# Redesigning a minibinder for a head-tail adaptor protein

The target is a bacterial head-tail adaptor protein.

Target sequence: MAILANRRNALMKIGKLRHRVTVQESTRVNDSMGGGREEWSDLFSAWTNVKPIKGERRYEAMQVKGGITHEIEMRYRPGITVHHRIVYDGRIFEIVNVYPDEIKTMLTIECSEVV

Starting binder sequence: SNEDELSKEEELIVKILVPKFKRLFKKYSGEDLPPPSLILAALLMISGMDEDAARAFDMSPKMFKEAKKMVKEAKKKVKAMQ

Predicted starting complex, target first:
């Protein structure tokens, strides 16, 4: 079975999912004057591991377009894209990349925190 | 490498649990989990990581109790097959 090749790794990562985050989607809202703005609404919440990128990996991460500051790990779910954002404890993370593992049991989401 | 393999017993238990867990998640949360996620939930619960499974998969207390019962019955069934 495909999960057998990654069993130990997947089990370990699940044990670290302790940060409750909300994934948001945007919609365009127009005012009465014909102007528009984006509004963000909650899509769903999930248990995750919000991890700052540190040390030597931070240097490599900053070379990526968008300046990745965090990795957020969670169980696999379809439908998360770079057009969503993640909110955790009042902090806003723009999604740069979404990487499912080979067997689709976990997601790793590379994010840039908005400061 | 051999440390990552499921025993025959574990494989049989997981095979019994996958369709049961599929119905369980649909019943309680309306979520139609894909097979790899169902296998992961089953593996967590047969590996002594019940609480982690409940958290990661958002199981309510009632759902979690039912899932644990399914695991117990699946283990009993597989043991009886030997």
């Amino acid at each position: 079975m495909a999960i057998l090749a990654n069993r130990r790794n997947a089990l370990m990562k699940i044990g670290k999912l302790r940060h409750r985050v909300t994934v948001q989607e945007s919609t365009r809202v127009n005012d009465s004057m014909g102007g528009g703005r984006e509004e963000w609404s909650d899509l769903f919440s999930a248990w995750t591991n919000v991890k700052p990128i540190k040390g030597e990996r931070r240097y490599e991460a900053m070379q990526v377009k968008g300046g990745i500051t965090h990795e957020i790990e969670m169980r696999y779910r379809p439908g998360i894209t770079v057009h969503h954002r993640i909110v955790y404890d009042g902090r806003i993370f723009e999604i740069v990349n979404v990487y499912p593992d080979e067997i689709k049991t976990m997601l790793t989401i590379e994010c840039s925190e908005v400061v | 490498s051999n440390e990552d393999e499921l025993s025959k017993e574990e494989e049989l238990i997981v095979k019994i649990l996958v369709p049961k867990f599929k119905r369980l998640f649909k019943k309680y949360s309306g979520e139609d989990l894909p097979p790899p996620s169902l296998i992961l939930a089953a593996l967590l619960m047969i590996s002594g990581m019940d609480e982690d499974a409940a958290r990661a998969f958002d199981m309510s207390p009632k759902m979690f109790k039912e899932a644990k019962k399914m695991v117990k019955e699946a283990k009993k069934k597989v043991k009886a097959m030997q």

None of these binders has been made or tested, so every structure and binding effect is a prediction.

## Round 1: E11D

Does binding go up, go down or stay flat after E11D? Predicted binding goes sharply down. Glu11, in the binder's first helix, only grazes the target's Leu4, and with the shorter aspartate the binder cannot be placed reliably. So faint a contact does not explain so large a loss. The starting design remains the current lead.

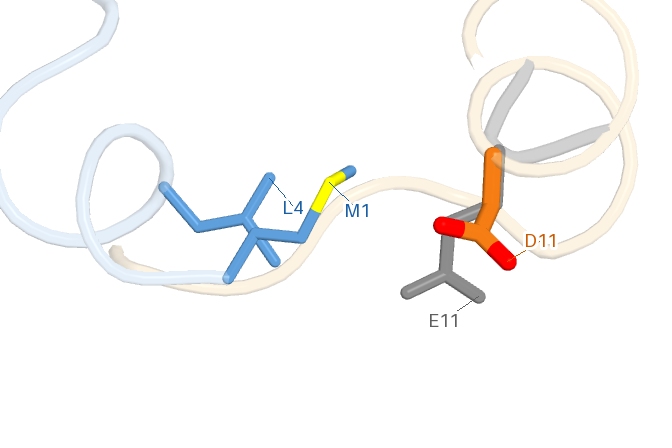
E11D laid onto the earlier pose, with the old side chain gray, the new one orange and the target's Met1 and Leu4 blue. Only one of the repeated predictions is pictured each time, with dashes for its possible hydrogen bonds; some don't hold up in repeat predictions, and the text doesn't count them.

## Round 2: L44M

Is L44M affinity-enhancing, affinity-reducing or affinity-neutral? It is predicted to be affinity-reducing. Leu44, in the binder's second helix, rests against the target's Leu11 and Ile14, and methionine keeps both partners. Branched leucine may fit this hydrophobic patch better than a longer, more flexible chain. Leucine stays.

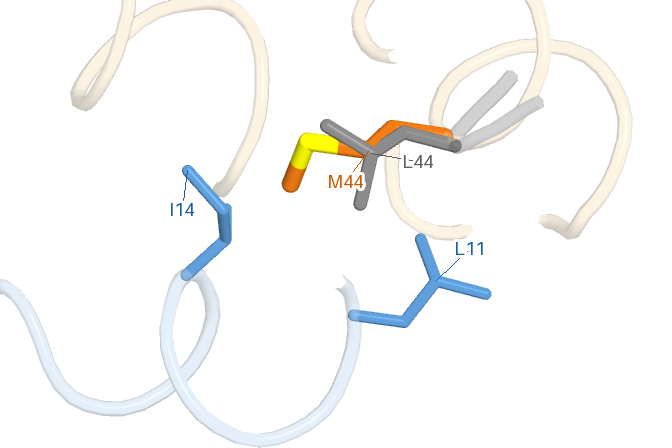
L44M beside the target's Leu11 and Ile14.

## Round 3: A56E

Does the A56E variant show enhanced affinity over the current lead? No, its computed affinity is greatly diminished. Ala56, in the binder's third helix, sits against the target's Ile14 and hydrogen-bonds through its backbone to the target's Arg75. The variant has no dependable pose and is dropped. A larger, charged side chain probably fits poorly against that nonpolar isoleucine.

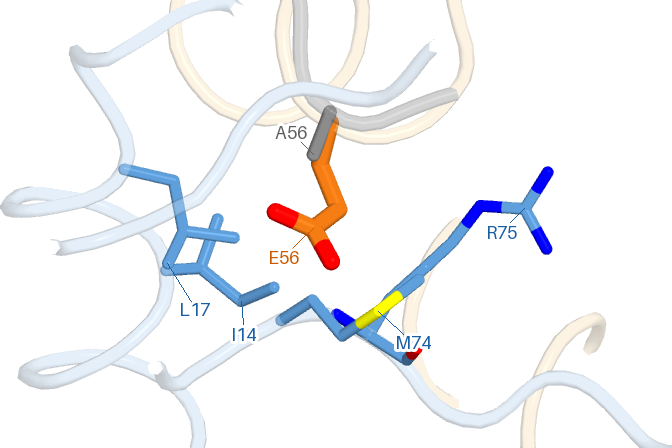
A56E laid onto the earlier pose, with the target's Ile14, Leu17, Met74 and Arg75.

## Round 4: S47T

Up, down or flat: where does S47T take binding? Down, in the prediction. The binder's loop residue Ser47 brushes the target's Leu11, while threonine makes no lasting contact. Elsewhere, binder Leu40 reaches target Ala10, but binder Glu10 loses its salt bridge to target Arg7. The extra methyl group may shift the binder unfavorably, and serine is kept.

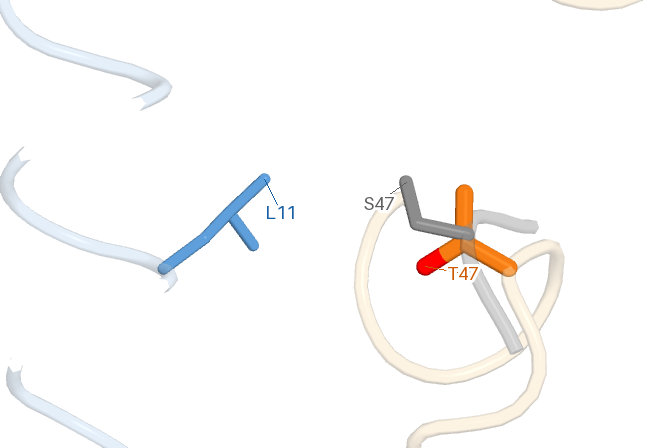
S47T beside the target's Leu11.

## Round 5: F57W

Would you call F57W affinity-enhancing, affinity-reducing or affinity-neutral? It is modelled as affinity-enhancing. Phe57, in the binder's third helix, lies against the target's Arg75. Tryptophan keeps that contact and also reaches the target's Ile14, suggesting that its larger ring system spans the site better. Binder Leu40 also gains contact with target Ala10, and binder Arg55 with target Arg18. This variant becomes the current lead.

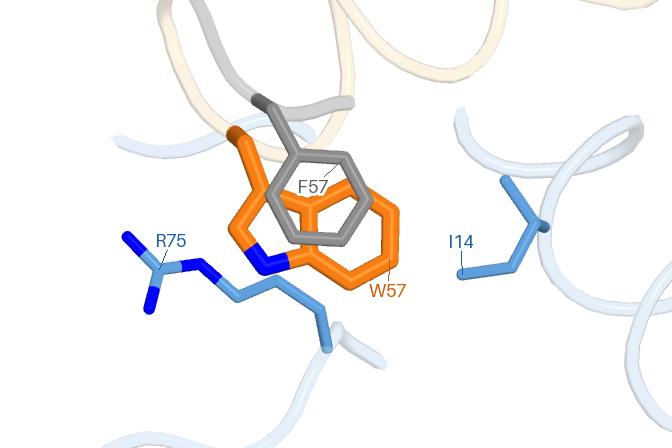
F57W with the target's Ile14 and Arg75.

## Round 6: D58T

Does D58T enhance affinity over the current lead? No, predicted affinity is much diminished. Asp58, in a binder loop, forms a salt bridge with the target's Arg20. Uncharged threonine merely skims that arginine and the target's Ser45, so the missing charge pair is the likely cause. Aspartate stays.

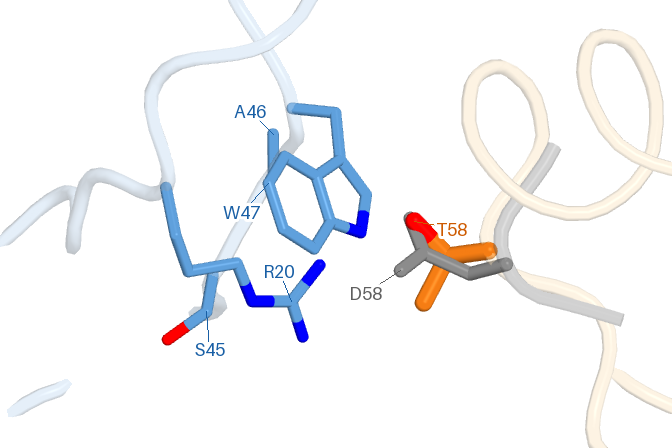
D58T with the target's Arg20, Ser45, Ala46 and Trp47.

## Round 7: L44M

With Trp57 now in the binder, does L44M send binding up, send it down or leave it flat? Computed binding goes far down. Methionine again meets the target's Leu11 and Ile14, just as leucine does, so the contacts do not account for the size of the drop. Side-chain shape may matter here, and the current lead keeps leucine.

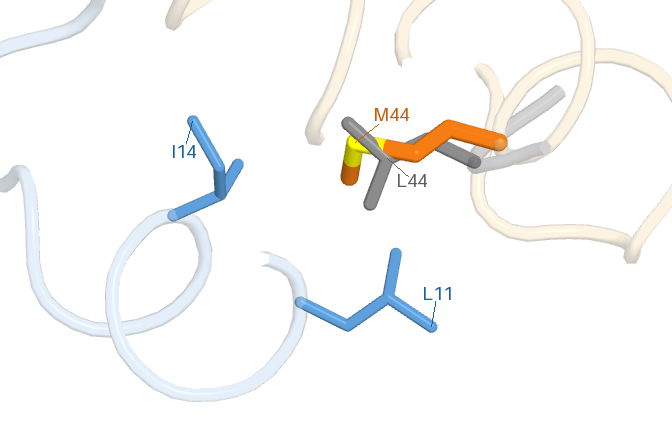
L44M against the target's Leu11 and Ile14.

## Round 8: L33Q

Which describes L33Q: affinity-enhancing, affinity-reducing or affinity-neutral? Strongly affinity-reducing, by prediction. The binder's loop residue Leu33 has only a glancing contact with the target's Arg75, yet the glutamine variant finds no convincing position on the target. Leucine might support the binder's own fold, though the interface contacts cannot show this. The substitution is discarded.

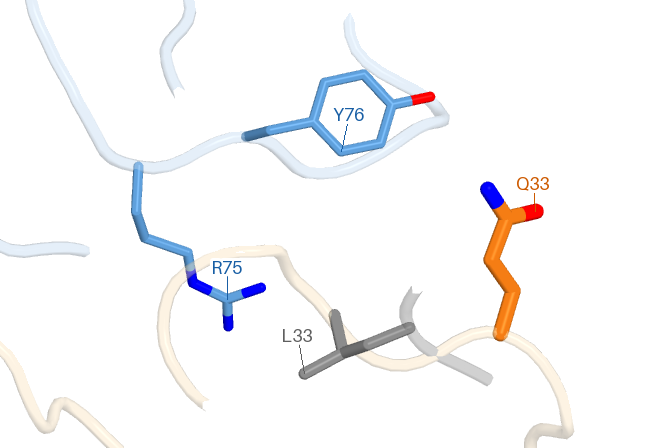
L33Q laid onto the earlier pose, with the target's Arg75 and Tyr76.

## Round 9: R55Y

Does the R55Y variant bind more tightly than the current lead? No, it is expected to bind more weakly. Arg55, in the binder's third helix, hydrogen-bonds to the backbone of target Leu17 and lies against target Trp47 and Arg18, despite sharing the latter's positive charge. Tyrosine retains only the Trp47 contact, which apparently is not enough, so arginine stays.

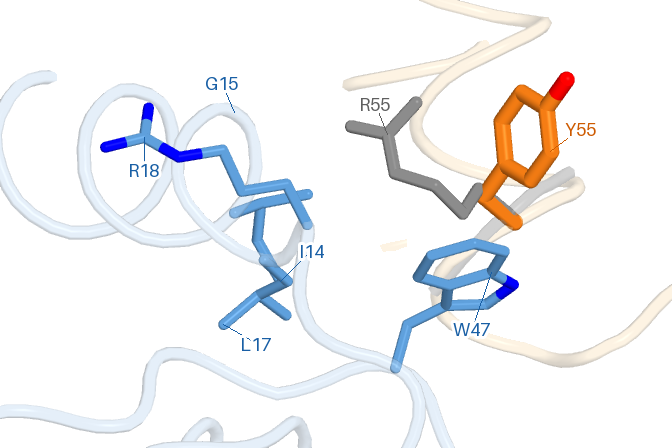
R55Y with the target's Leu17, Arg18 and Trp47.

## Round 10: D58I

Is binding up, down or flat after D58I? Far down, as modelled. Isoleucine cannot form the salt bridge that binder Asp58 makes with target Arg20, and no trustworthy pose emerges. A hydrophobic side chain seems no better a replacement for the charge than threonine is. The current lead is unchanged.

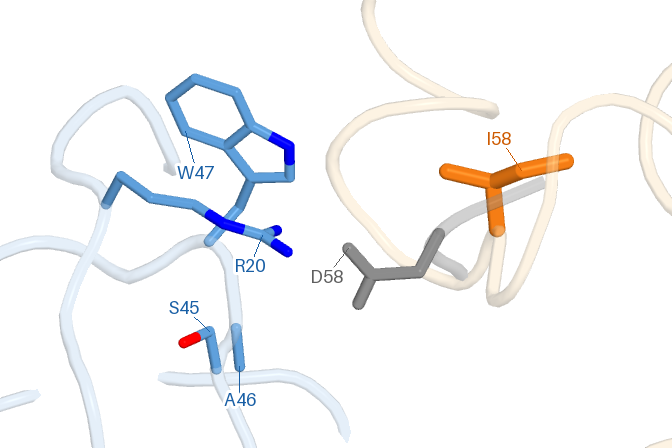
D58I with the target's Arg20, Ser45, Ala46 and Trp47.

## Round 11: D58N

How would you categorise D58N: affinity-enhancing, affinity-reducing or affinity-neutral? It is predicted to be severely affinity-reducing. The variant cannot be positioned with confidence and is set aside. Asparagine is nearly the same shape as aspartate but neutral, making this the clearest sign that binder position 58 needs a negative charge opposite the target's Arg20.

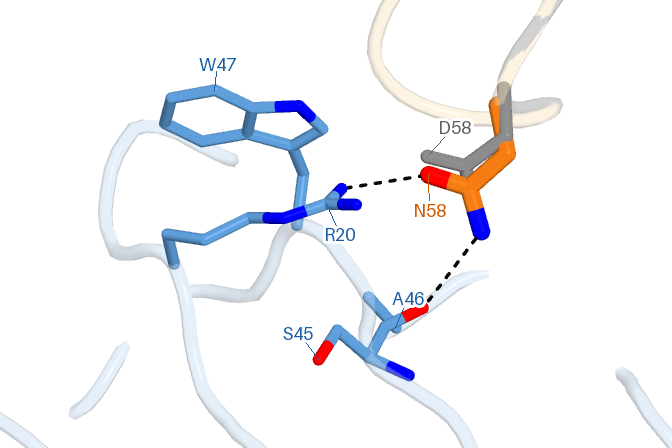
D58N with the target's Arg20, Ser45, Ala46 and Trp47.

## Round 12: R55E

Does R55E give higher affinity than the current lead? No, computed affinity is far lower. Glutamate turns the like-charge pairing with target Arg18 into a salt bridge and still touches target Trp47. However, it cannot donate a hydrogen bond to the backbone of target Leu17, and it loses arginine's packing against Arg18. Those losses may outweigh the charge match. Arginine is retained.

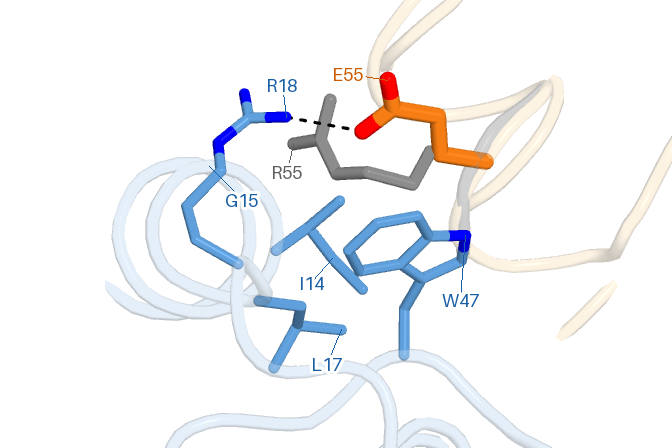
R55E with the target's Leu17, Arg18 and Trp47.

## Round 13: R55M

Does binding rise, fall or hold level with R55M? It is predicted to fall. Methionine preserves the packing against the target's Arg18 and Trp47 and removes the like-charge pairing, but gives up the hydrogen bond to the target's Leu17 backbone. That bond appears to be worth having in the current lead, which stays as it is.

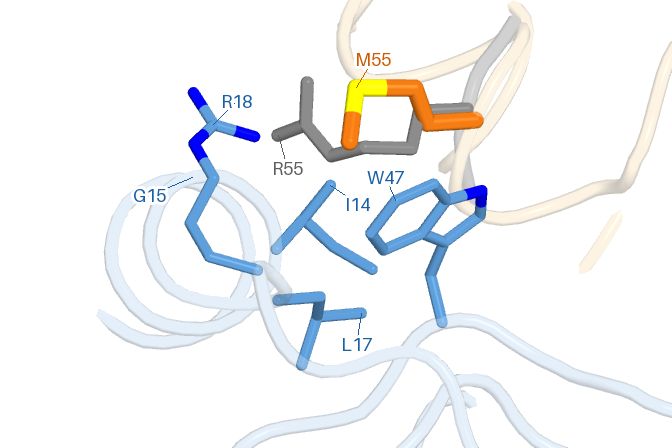
R55M with the target's Leu17, Arg18 and Trp47.

## Round 14: W57D

Is W57D enhancing, reducing or neutral for affinity? Reducing, in the model. Aspartate stays against target Arg75 and adds a salt bridge to it, but loses tryptophan's contact with target Ile14. Arg75 also gives up its salt bridge with binder Glu31 and its hydrogen bond to the backbone of binder Ala56.

In exchange, Arg75 gains a backbone hydrogen bond with binder Ser37 and contact with binder Leu40, while binder Glu11 meets target Met1. The rearrangement seems to cost more than it returns, and tryptophan stays.

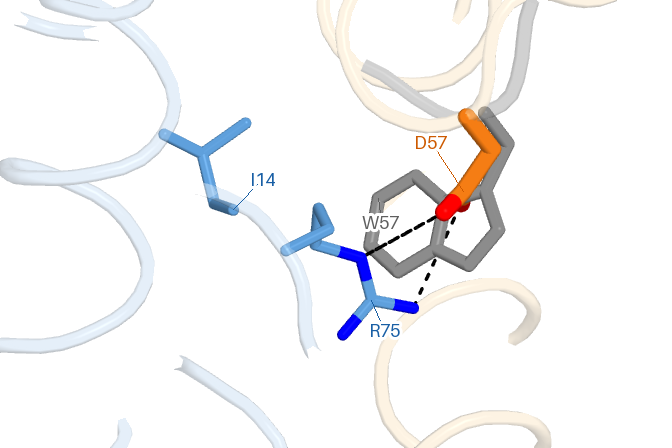
W57D with the target's Ile14 and Arg75.

## Round 15: P36N

Does the P36N variant show enhanced affinity over the current lead? Yes, predicted affinity is enhanced. Pro36, in the binder's second helix, leans on the target's loop residue Ile103. Asparagine keeps that contact and adds a hydrogen bond to the Ile103 backbone, which proline's side chain cannot make. This plausibly helps, as may a new salt bridge between binder Asp4 and target Arg8. P36N joins F57W in the current lead.

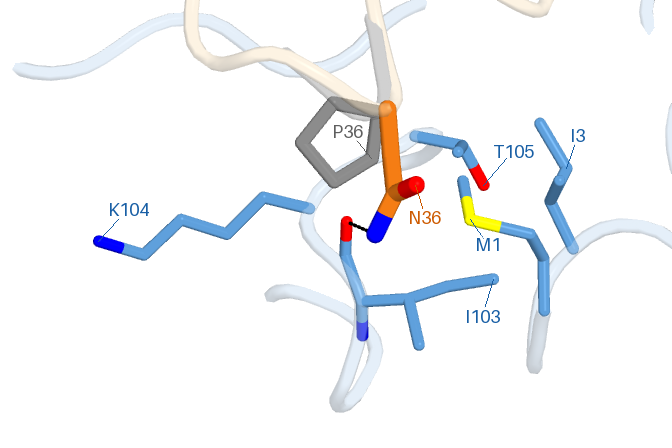
P36N with the target's Met1, Ile3, Ile103, Lys104 and Thr105.

## Round 16: P34N

Up, down or flat: what happens to binding after P34N? Computed binding goes up. The binder's loop residue Pro34 rests against the target's Tyr76 and Lys104, and asparagine trades that packing for a hydrogen bond to the Lys104 backbone. Binder Ser37 now bonds to the same backbone, and binder Asp52 meets target Gly15. Removing proline may let the loop settle into these polar contacts. P34N is carried into the current lead.

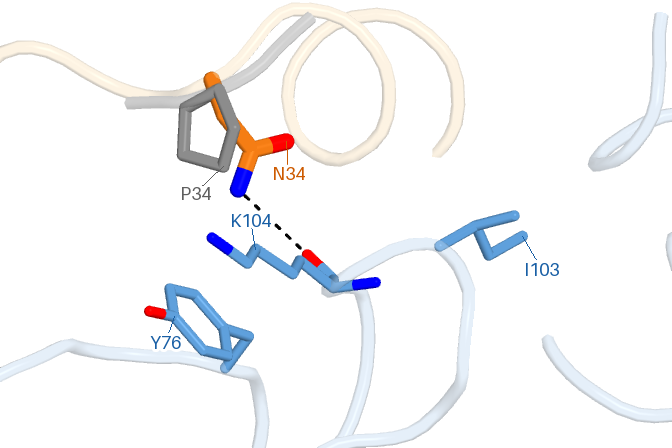
P34N with the target's Tyr76, Ile103 and Lys104.

## Round 17: R55M

With both new asparagines in the binder, is R55M affinity-enhancing, affinity-reducing or affinity-neutral? It is predicted to be roughly affinity-neutral. Methionine again lies against target Arg18 and Trp47 without the bond to target Leu17, and binder Asp52 loses touch with target Gly15. The contacts do not explain why the earlier penalty fades, though the added hydrogen bonds elsewhere might make this one less important. With no clear gain, arginine stays.

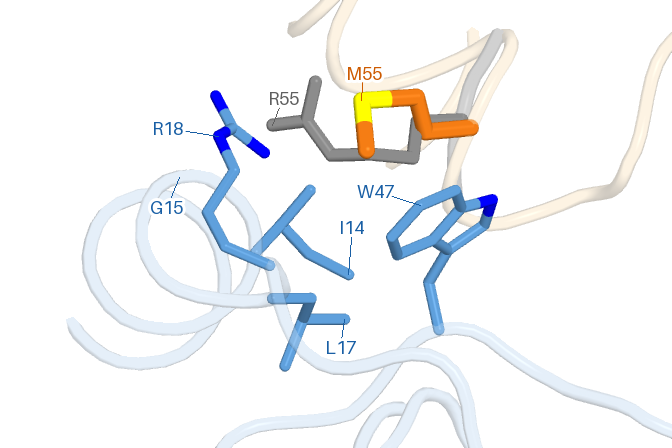
R55M beside the target's Leu17, Arg18 and Trp47.

## The resulting design

The best design carries F57W, P36N and P34N, and is predicted to bind far better than the starting one, with a confidently modelled interface.

Final binder sequence: SNEDELSKEEELIVKILVPKFKRLFKKYSGEDLNPNSLILAALLMISGMDEDAARAWDMSPKMFKEAKKMVKEAKKKVKAMQ

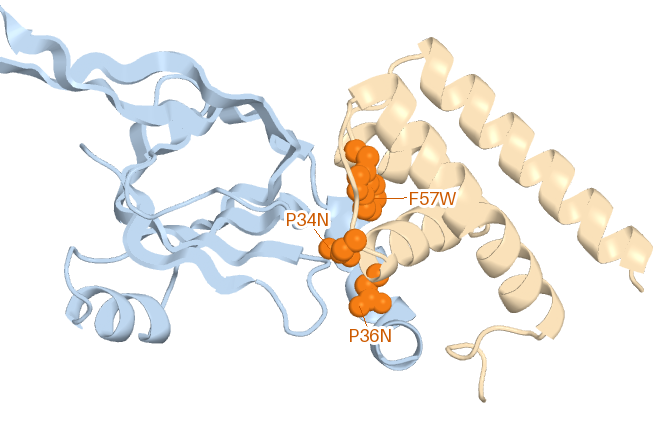
The whole final complex, with the target pale blue, the binder pale orange and the side chains that differ from the start as orange spheres.

## What this target wants from a binder

The predictions favor well-fitted hydrophobic side chains over the target's Ala10, Leu11 and Ile14, a patch covered by the binder's Leu40, Leu44, Met49, Ala56 and Trp57. They prefer leucine to methionine at binder position 44, and alanine to glutamate at 56. At 57 they favor a large aromatic ring that reaches both Ile14 and Arg75 of the target.

Around that patch, acidic binder residues meet target arginines: Asp4 pairs with Arg8, Glu10 with Arg7, Glu31 with Arg75, Asp52 with Arg18 and Asp58 with Arg20. Asp58 looks especially important, since every replacement tried brings a large predicted loss. A new salt bridge is no guarantee, however, as R55E and W57D each make one while losing other contacts and predicted affinity.

Along the target's Ile103 and Lys104, the predictions favor side chains that hydrogen-bond to the backbone, here the binder's Asn34, Asn36 and Ser37. At binder position 55 they favor a long, flexible chain lying against target Arg18 and Trp47. Arginine, which also bonds to the target's Leu17 backbone, is the most dependable choice, with methionine matching it only in the final design.

Finally, the predictions favor keeping the binder's Glu11, Leu33 and Ser47 over the replacements tried. Each hardly meets the target, yet changing it lowers predicted binding, so a light contact does not mean that a position is free to vary.